Interviewer: The target is a helix-turn-helix transcriptional regulator from Clostridium: MLLGEKLLDLRKKEGLSQEDVADKLGVSRQTVSKWETGQTVPELAKVKLLSQLYNISYDYLIVEVILVEMLQALK

The starting nanobody, numbered sequentially along its chain, is: EVQLVESGGGLVQPGRSLTLSCAASGFTISGWVMGWYRQAPGKQRELVAAIYRGVTYYADSVKGRFTISRDNAKNSIYLQMNSLRPEDTALYYCAAYDLETEQPYWGQGTQVTVSS

Structure prediction before any mutation:
């Protein structure tokens, strides 16, 4: 499962809208949408907040974020 | 100062197994995100597997066939590759990420070729 699809699934599992997540993290709804479609990767600073909001392990989420970020840094 | 040296690549027949090793120096792997990526000719580099503390991650294409492991005493990670297929043919890279400095590091790669 791609990172963006996982973030979407986690959000829906918690019953949150993209606007809800955006408000809680201090970002735009467009930013959340770009994360979920795989256009951008969440900043490391946001990963802790996302793990808390989605009630999942930080270690579990940070691994996936870093792995995608490393691929994007190649370009 | 940070170095990652992959080894264990080679030519193997489909269905066989191979173990890759990555020896790290210049840092202690226990606090870093460690992983394996691969790149086939003409394709983009892709994630294979990763390990961070007690968490492992695998790409869907290798789940159930590949296993990443870590040996902190040897400051090394490994990739056990079972049931190899021709589409696993690629240059395999060890990768490391320092969460404190947010800096990525890459090895030079080891070639795995799966062919009859």
């Amino acid at each position: 499962m791609l990172l963006g699809e996982k973030l979407l699934d986690l959000r829906k599992k918690e019953g949150l809208s993209q606007e809800d997540v955006a408000d809680k993290l201090g970002v735009s709804r467009q930013t959340v949408s770009k994360w979920e479609t795989g256009q951008t990767v969440p900043e490391l600073a946001k990963v802790k907040l996302l793990s808390q909001l989605y009630n999942i392990s930080y270690d579990y989420l940070i691994v996936e974020v870093i792995l995608v970020e490393m691929l994007q840094a190649l370009k | 100062e940070v170095q990652l040296v992959e080894s264990g690549g080679g030519l193997v027949q489909p269905g066989r197994s191979l173990t890759l090793s990555c020896a790290a120096s210049g840092f202690t792997i226990s606090g870093w995100v460690m992983g394996w990526y691969r790149q086939a000719p003409g394709k983009q580099r892709e994630l294979v597997a990763a390990i961070y503390r007690g968490v492992t991650y695998y790409a869907d294409s290798v789940k159930g066939r590949f296993t990443i492991s870590r040996d902190n005493a040897k400051n090394s990670i490994y990739l056990q590759m079972n049931s190899l297929r021709p589409e696993d043919t690629a240059l395999y890279y060890c990768a490391a990420y320092d969460l404190e400095t947010e800096q990525p590091y890459w090895g030079q790669g080891t070639q795995v070729t799966v062919s009859s």

Designer: Every structure and outcome here reflects a computed view of the interface, not a laboratory measurement.

Interviewer: Is A50L+Y52N tolerated without loss of predicted affinity?

Designer: No, predicted affinity falls sharply. In the starting design, our baseline, CDR2's Ala50 rests against target Leu67, and its Tyr52 covers target Asp59, Ile62 and Val63. The variant has no reliable pose, so crowding at 50 and lost ring packing at 52 are only possible causes.

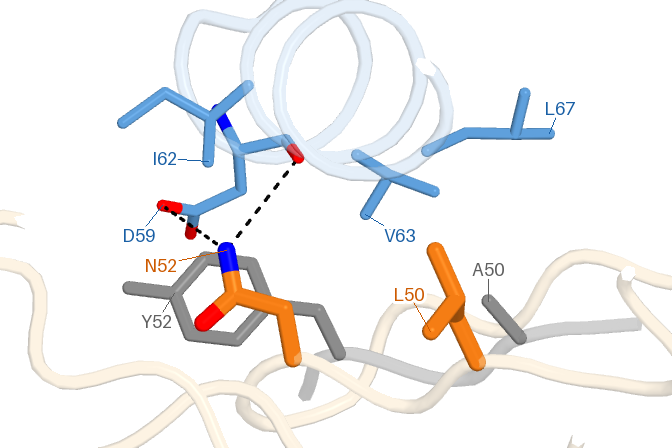
Y52N and A50L beside target Asp59, Ile62, Val63 and Leu67, with old side chains gray, new ones orange and target residues blue. Here and below, any dashes link polar atoms that lie close in one sampled model; the text follows the consensus of the predictions, so the two can differ.

Interviewer: Is Y52F+V55M+P104Y something I'd regret ordering?

Designer: Probably; modelled binding gets far worse. Binder Tyr52 and Val55 share the patch around target Asp59 and Val63, while CDR3's Pro104 meets target Met70. No dependable pose emerges. Extra bulk at 55 or 104 may be responsible, but neither is tested alone.

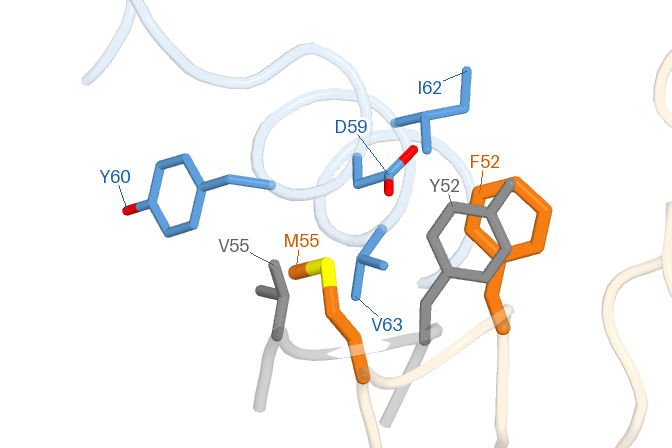
V55M and Y52F near target Asp59, Tyr60, Ile62 and Val63.

Interviewer: If we introduce A95V+L99M, should we expect improvement?

Designer: No, expect a decline. Both CDR3 positions keep their partners, target Met70 for 95 and target Ile62 and Ile66 for 99. Binder Tyr97 gains a hydrogen bond to target Glu69, while binder Val55 loses target Val63. That trade doesn't clearly explain the result.

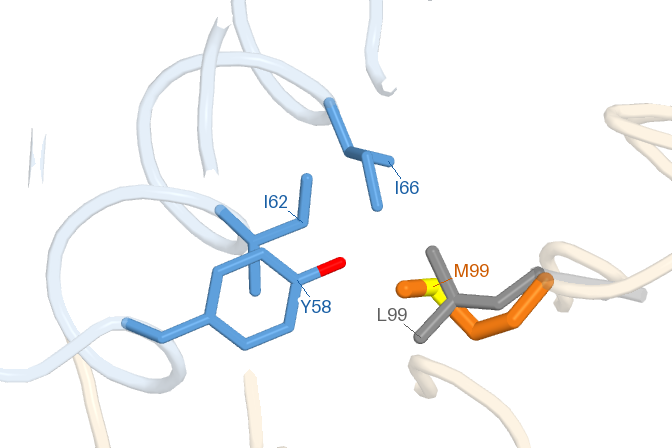
L99M with target Tyr58, Ile62 and Ile66.

Interviewer: Is L99Q+Y105D predicted to bind more strongly or more weakly than the baseline?

Designer: Far more weakly, by prediction. Binder Leu99 lies against target Ile62 and Ile66, and binder Tyr105 only grazes target Met70. The variant can't be placed with confidence. Polar glutamine plausibly suits those isoleucines poorly, though the new charge at 105 could also matter.

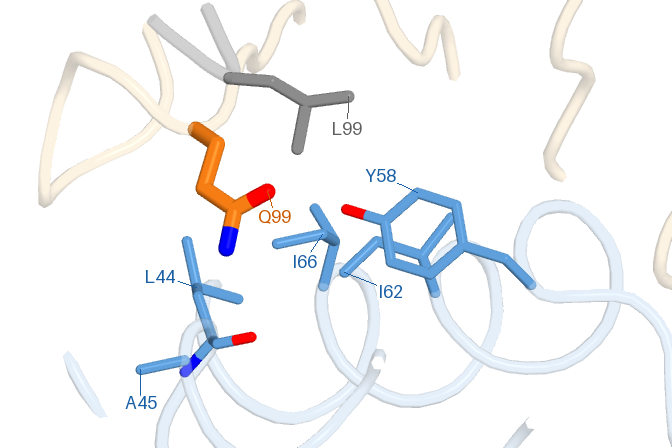
L99Q laid onto the earlier design's pose, near target Leu44, Ile62 and Ile66.

Interviewer: Does predicted affinity hold up with V33I+Y105R?

Designer: No, computed affinity drops. In CDR1, Ile33 touches target Ile66 as valine does, while binder Arg105 loses tyrosine's faint contact with target Met70. Binder Arg53 and Ala95 also stop packing against target Asp59 and Met70, respectively, suggesting a shift in fit.

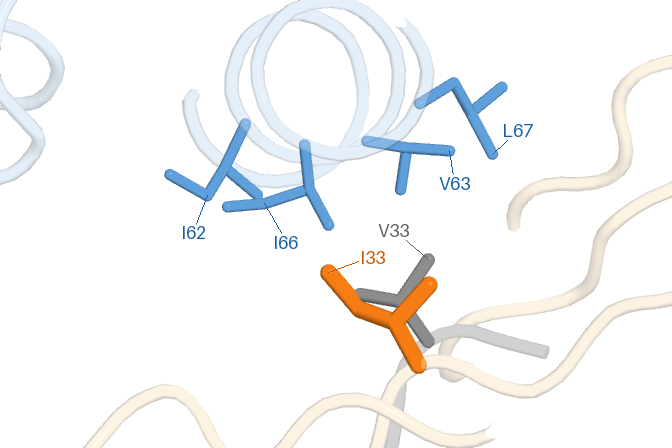
V33I among target Ile62, Val63, Ile66 and Leu67.

Interviewer: Would I regret ordering V33L+A96L?

Designer: Probably; predicted binding is much worse. Binder Val33 sits against target Ile66, and CDR3's Ala96 just brushes target Met70. With both enlarged, there is no trustworthy pose. Perhaps one or both sites lack room for leucine.

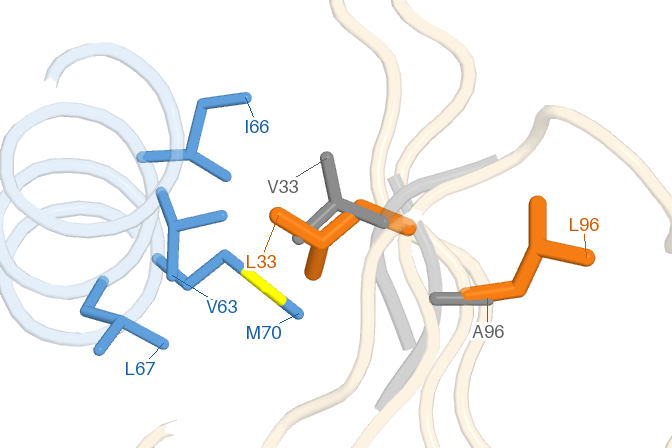
V33L and A96L beside target Val63, Ile66, Leu67 and Met70.

Interviewer: Should Y52D+Y57I+A96M improve the binder?

Designer: No, expect a steep decline. This removes the binder's Tyr52 ring from target Asp59, Ile62 and Val63, and its Tyr57 ring from target Glu64 and Leu67, while again enlarging binder Ala96. The pose is uncertain, but an aspartate beside target Asp59 could be repelled.

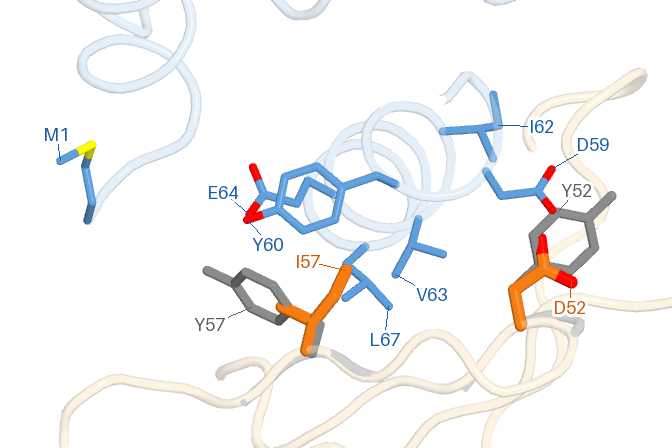
Y57I and Y52D laid onto the earlier design's pose, near target Asp59, Val63, Glu64 and Leu67.

Interviewer: Is Y52H+P104L a stronger or weaker binder than the baseline?

Designer: Much weaker, as modelled. The baseline has Tyr52 on the patch around target Ile62 and Pro104 on target Met70, whereas this design finds no convincing placement. Histidine's smaller, more polar ring may cover that patch poorly, but its effect can't be separated from leucine's.

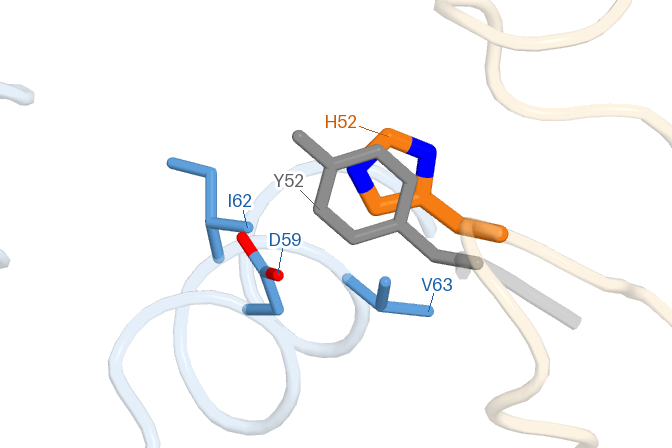
Y52H next to target Asp59, Ile62 and Val63.

Interviewer: Is L99H+E102A tolerated?

Designer: No, the predicted loss of affinity is large. In CDR3, Leu99 covers target Ile62 and Ile66, and Glu102 leans on target Leu44. Adding polarity at one site and shortening the other could weaken this packing, though there is no reliable pose to confirm it.

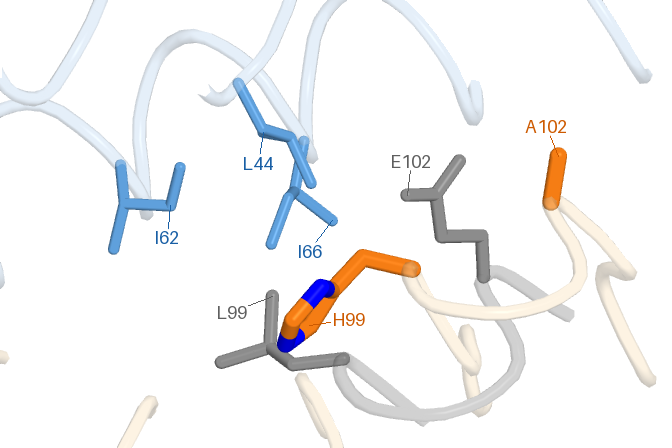
L99H and E102A with target Leu44, Ile62 and Ile66.

Interviewer: Is Y52F+G54D an order I'd regret?

Designer: No, it improves predicted binding and becomes the baseline. Binder Phe52 keeps tyrosine's contacts with target Asp59, Ile62 and Val63, so the hydroxyl appears dispensable. Binder position 54 makes no consistent target contact as glycine or aspartate. The contacts don't explain the gain, and neither substitution can take sole credit.

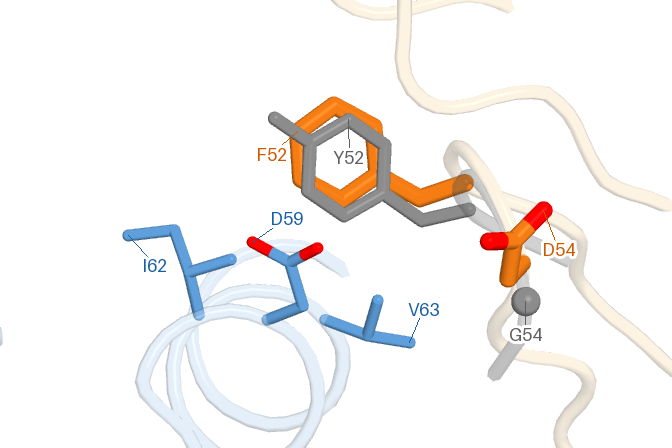
Y52F and G54D shown with target Asp59, Ile62 and Val63.

Interviewer: If we add Y57N+A95M+P104L, should we expect improvement?

Designer: Yes, improvement is expected, and all three carry forward. Binder Asn57 replaces tyrosine's packing on target Glu64 with a hydrogen bond and still touches target Leu67. Binder Met95 only grazes target Met70, as alanine does in the preceding baseline, while binder Leu104 keeps proline's contact with target Met70 but not Ala73. Framework Tyr37 loses its hydrogen bond to the target's Leu67 backbone and trades target Leu71 for Leu74. The new polar contact may help, but it isn't isolated.

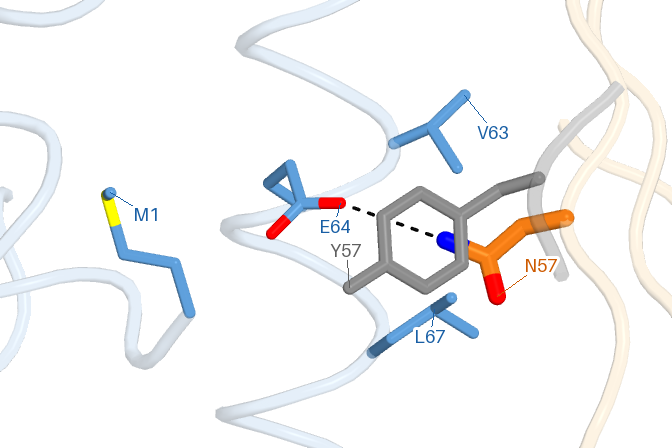
Y57N near target Val63, Glu64 and Leu67.

Interviewer: Is F52L+E102D stronger or weaker than this baseline?

Designer: Weaker, by prediction. Binder Leu52 keeps target Asp59 and Val63 but misses Ile62, and the binder's shorter Asp102 scarcely reaches target Leu44. Binder Val33, Val55 and Tyr97 lose packing too, although Met95 gains some. Both replacements may be too small for their sites.

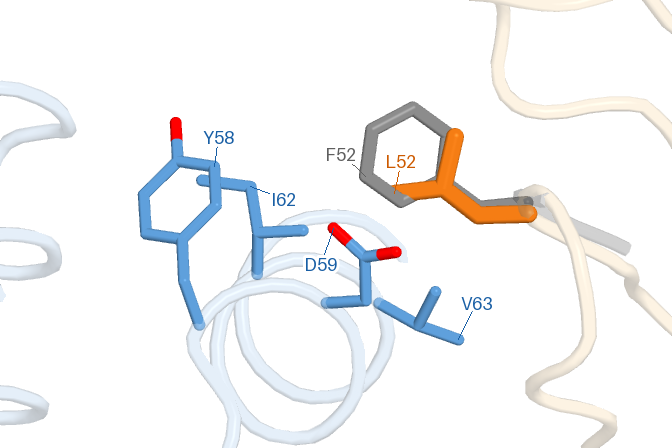
F52L beside target Tyr58, Asp59, Ile62 and Val63.

Interviewer: Can the binder take F52L+R53A+Y97F without losing predicted affinity?

Designer: No, computed affinity falls a long way, and the pose changes. Binder residue 52 moves from the target's Ile62 patch to Met70 and Leu74, while binder residue 97 leaves target Leu44 and Ile66 for Tyr60 and Val63. The salt bridge from binder Arg53 to target Asp59 disappears. Together, the replaced side chains may help set the orientation.

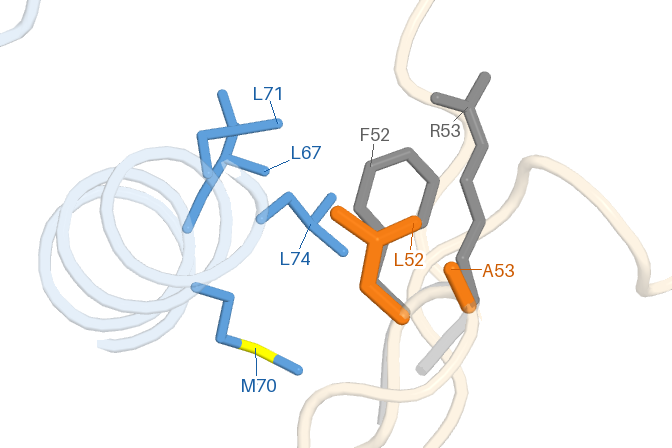
F52L and R53A, with the old binder laid onto the new pose, near target Leu67, Met70, Leu71 and Leu74.

Interviewer: Would I be sorry to order R53G+L99A+E102R?

Designer: Probably; expected binding is far worse. The binder gives up the arginine that pairs with target Asp59, trims the leucine covering target Ile62 and Ile66, and reverses a charge beside target Leu44. Any of these could contribute, and no credible pose remains.

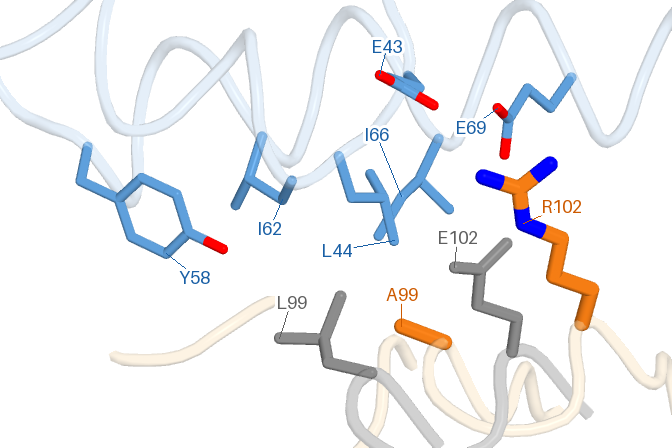
L99A and E102R with target Leu44, Ile62, Ile66 and Glu69.

Interviewer: Should we expect a better binder from R53N+N57F?

Designer: No, expect a large decline. Binder Asn53 still touches target Asp59, but a hydrogen bond replaces the salt bridge. Binder Phe57 lies against target Val63, Glu64 and Leu67 without asparagine's hydrogen bond, and binder Ala50 and Trp106 lose packing. Poorer pairing with the target's acidic residues is a plausible cause.

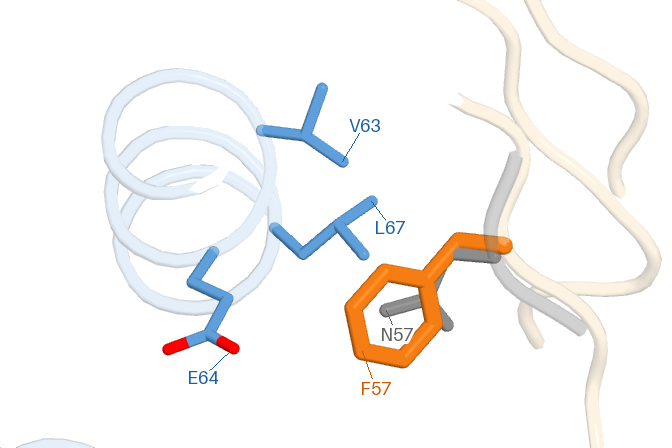
N57F beside target Val63, Glu64 and Leu67.

Interviewer: Is A50R+Y97L+E102D stronger or weaker than the baseline?

Designer: Far weaker, according to the prediction. In the baseline, binder Ala50 touches target Leu67, binder Tyr97 spans target Leu44 and Ile66, and binder Glu102 also meets target Leu44. This design has no dependable pose. A bulky, charged arginine may fit badly against target Leu67, and the smaller CDR3 side chains may cover less, but these effects can't be separated.

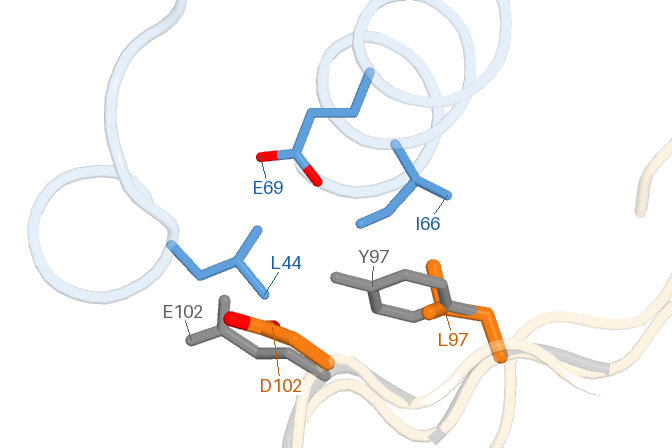
Y97L and E102D laid onto the earlier design's pose, near target Leu44, Ile66 and Glu69.

Interviewer: Is N57R+L104P tolerated without loss of predicted affinity?

Designer: Yes, and predicted affinity even improves, so it becomes the baseline. Binder Arg57 turns the hydrogen bond with target Glu64 into a salt bridge and retains target Leu67. The binder's restored Pro104 meets target Met70 as leucine does, and binder Met95 and Tyr97 now pack there too. Arginine's positive tip and long aliphatic stem seem suited to an acid beside a leucine, though proline may share the credit.

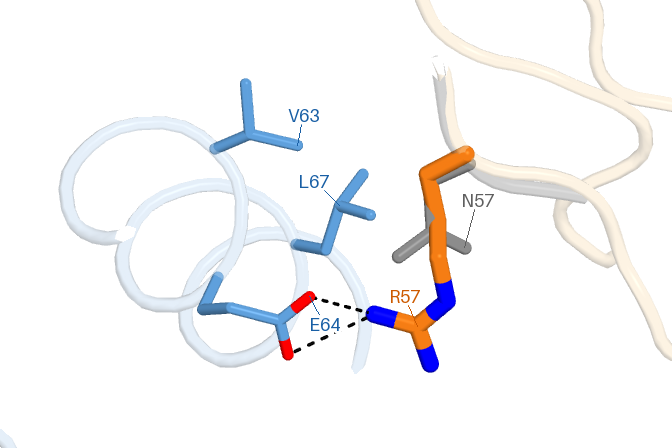
N57R beside target Val63, Glu64 and Leu67.

Interviewer: Which design is best overall?

Designer: This last one, which differs from the start by Y52F+G54D+Y57R+A95M. It is predicted to bind far better than the starting nanobody, with a confidently modelled interface. Its sequence is: EVQLVESGGGLVQPGRSLTLSCAASGFTISGWVMGWYRQAPGKQRELVAAIFRDVTRYADSVKGRFTISRDNAKNSIYLQMNSLRPEDTALYYCMAYDLETEQPYWGQGTQVTVSS

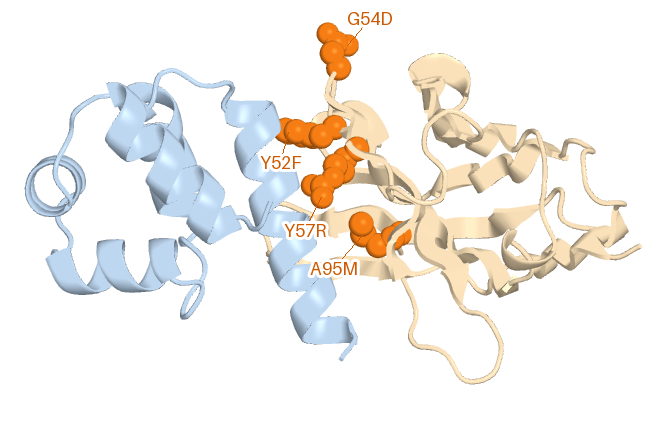
The whole final complex, with the target pale blue, the binder pale orange and the side chains that differ from the start as orange spheres.

Interviewer: What does this target want from a binder?

Designer: The predictions favor close hydrophobic packing along the helical face formed by target Ile62, Val63, Ile66, Leu67, Met70 and Leu74. Binder Phe52, Val55, Val33 and Leu99 cover one end, and binder Leu47 and Ala50 meet target Leu67. Binder Met95, Tyr97 and Pro104 gather around target Met70, while framework Tyr37, Arg45 and Trp106 reach target Leu74. They also favor arginines at binder positions 53 and 57, paired with target Asp59 and Glu64, and a glutamate at 102 to reach target Leu44.

On the binder, they disfavor smaller or more polar replacements for the ring at 52, replacing Arg53 or Leu99, shortening Glu102, and extra bulk at 33, 50, 55 or 96. Every substitution comes with others, so these preferences are inferred from combinations.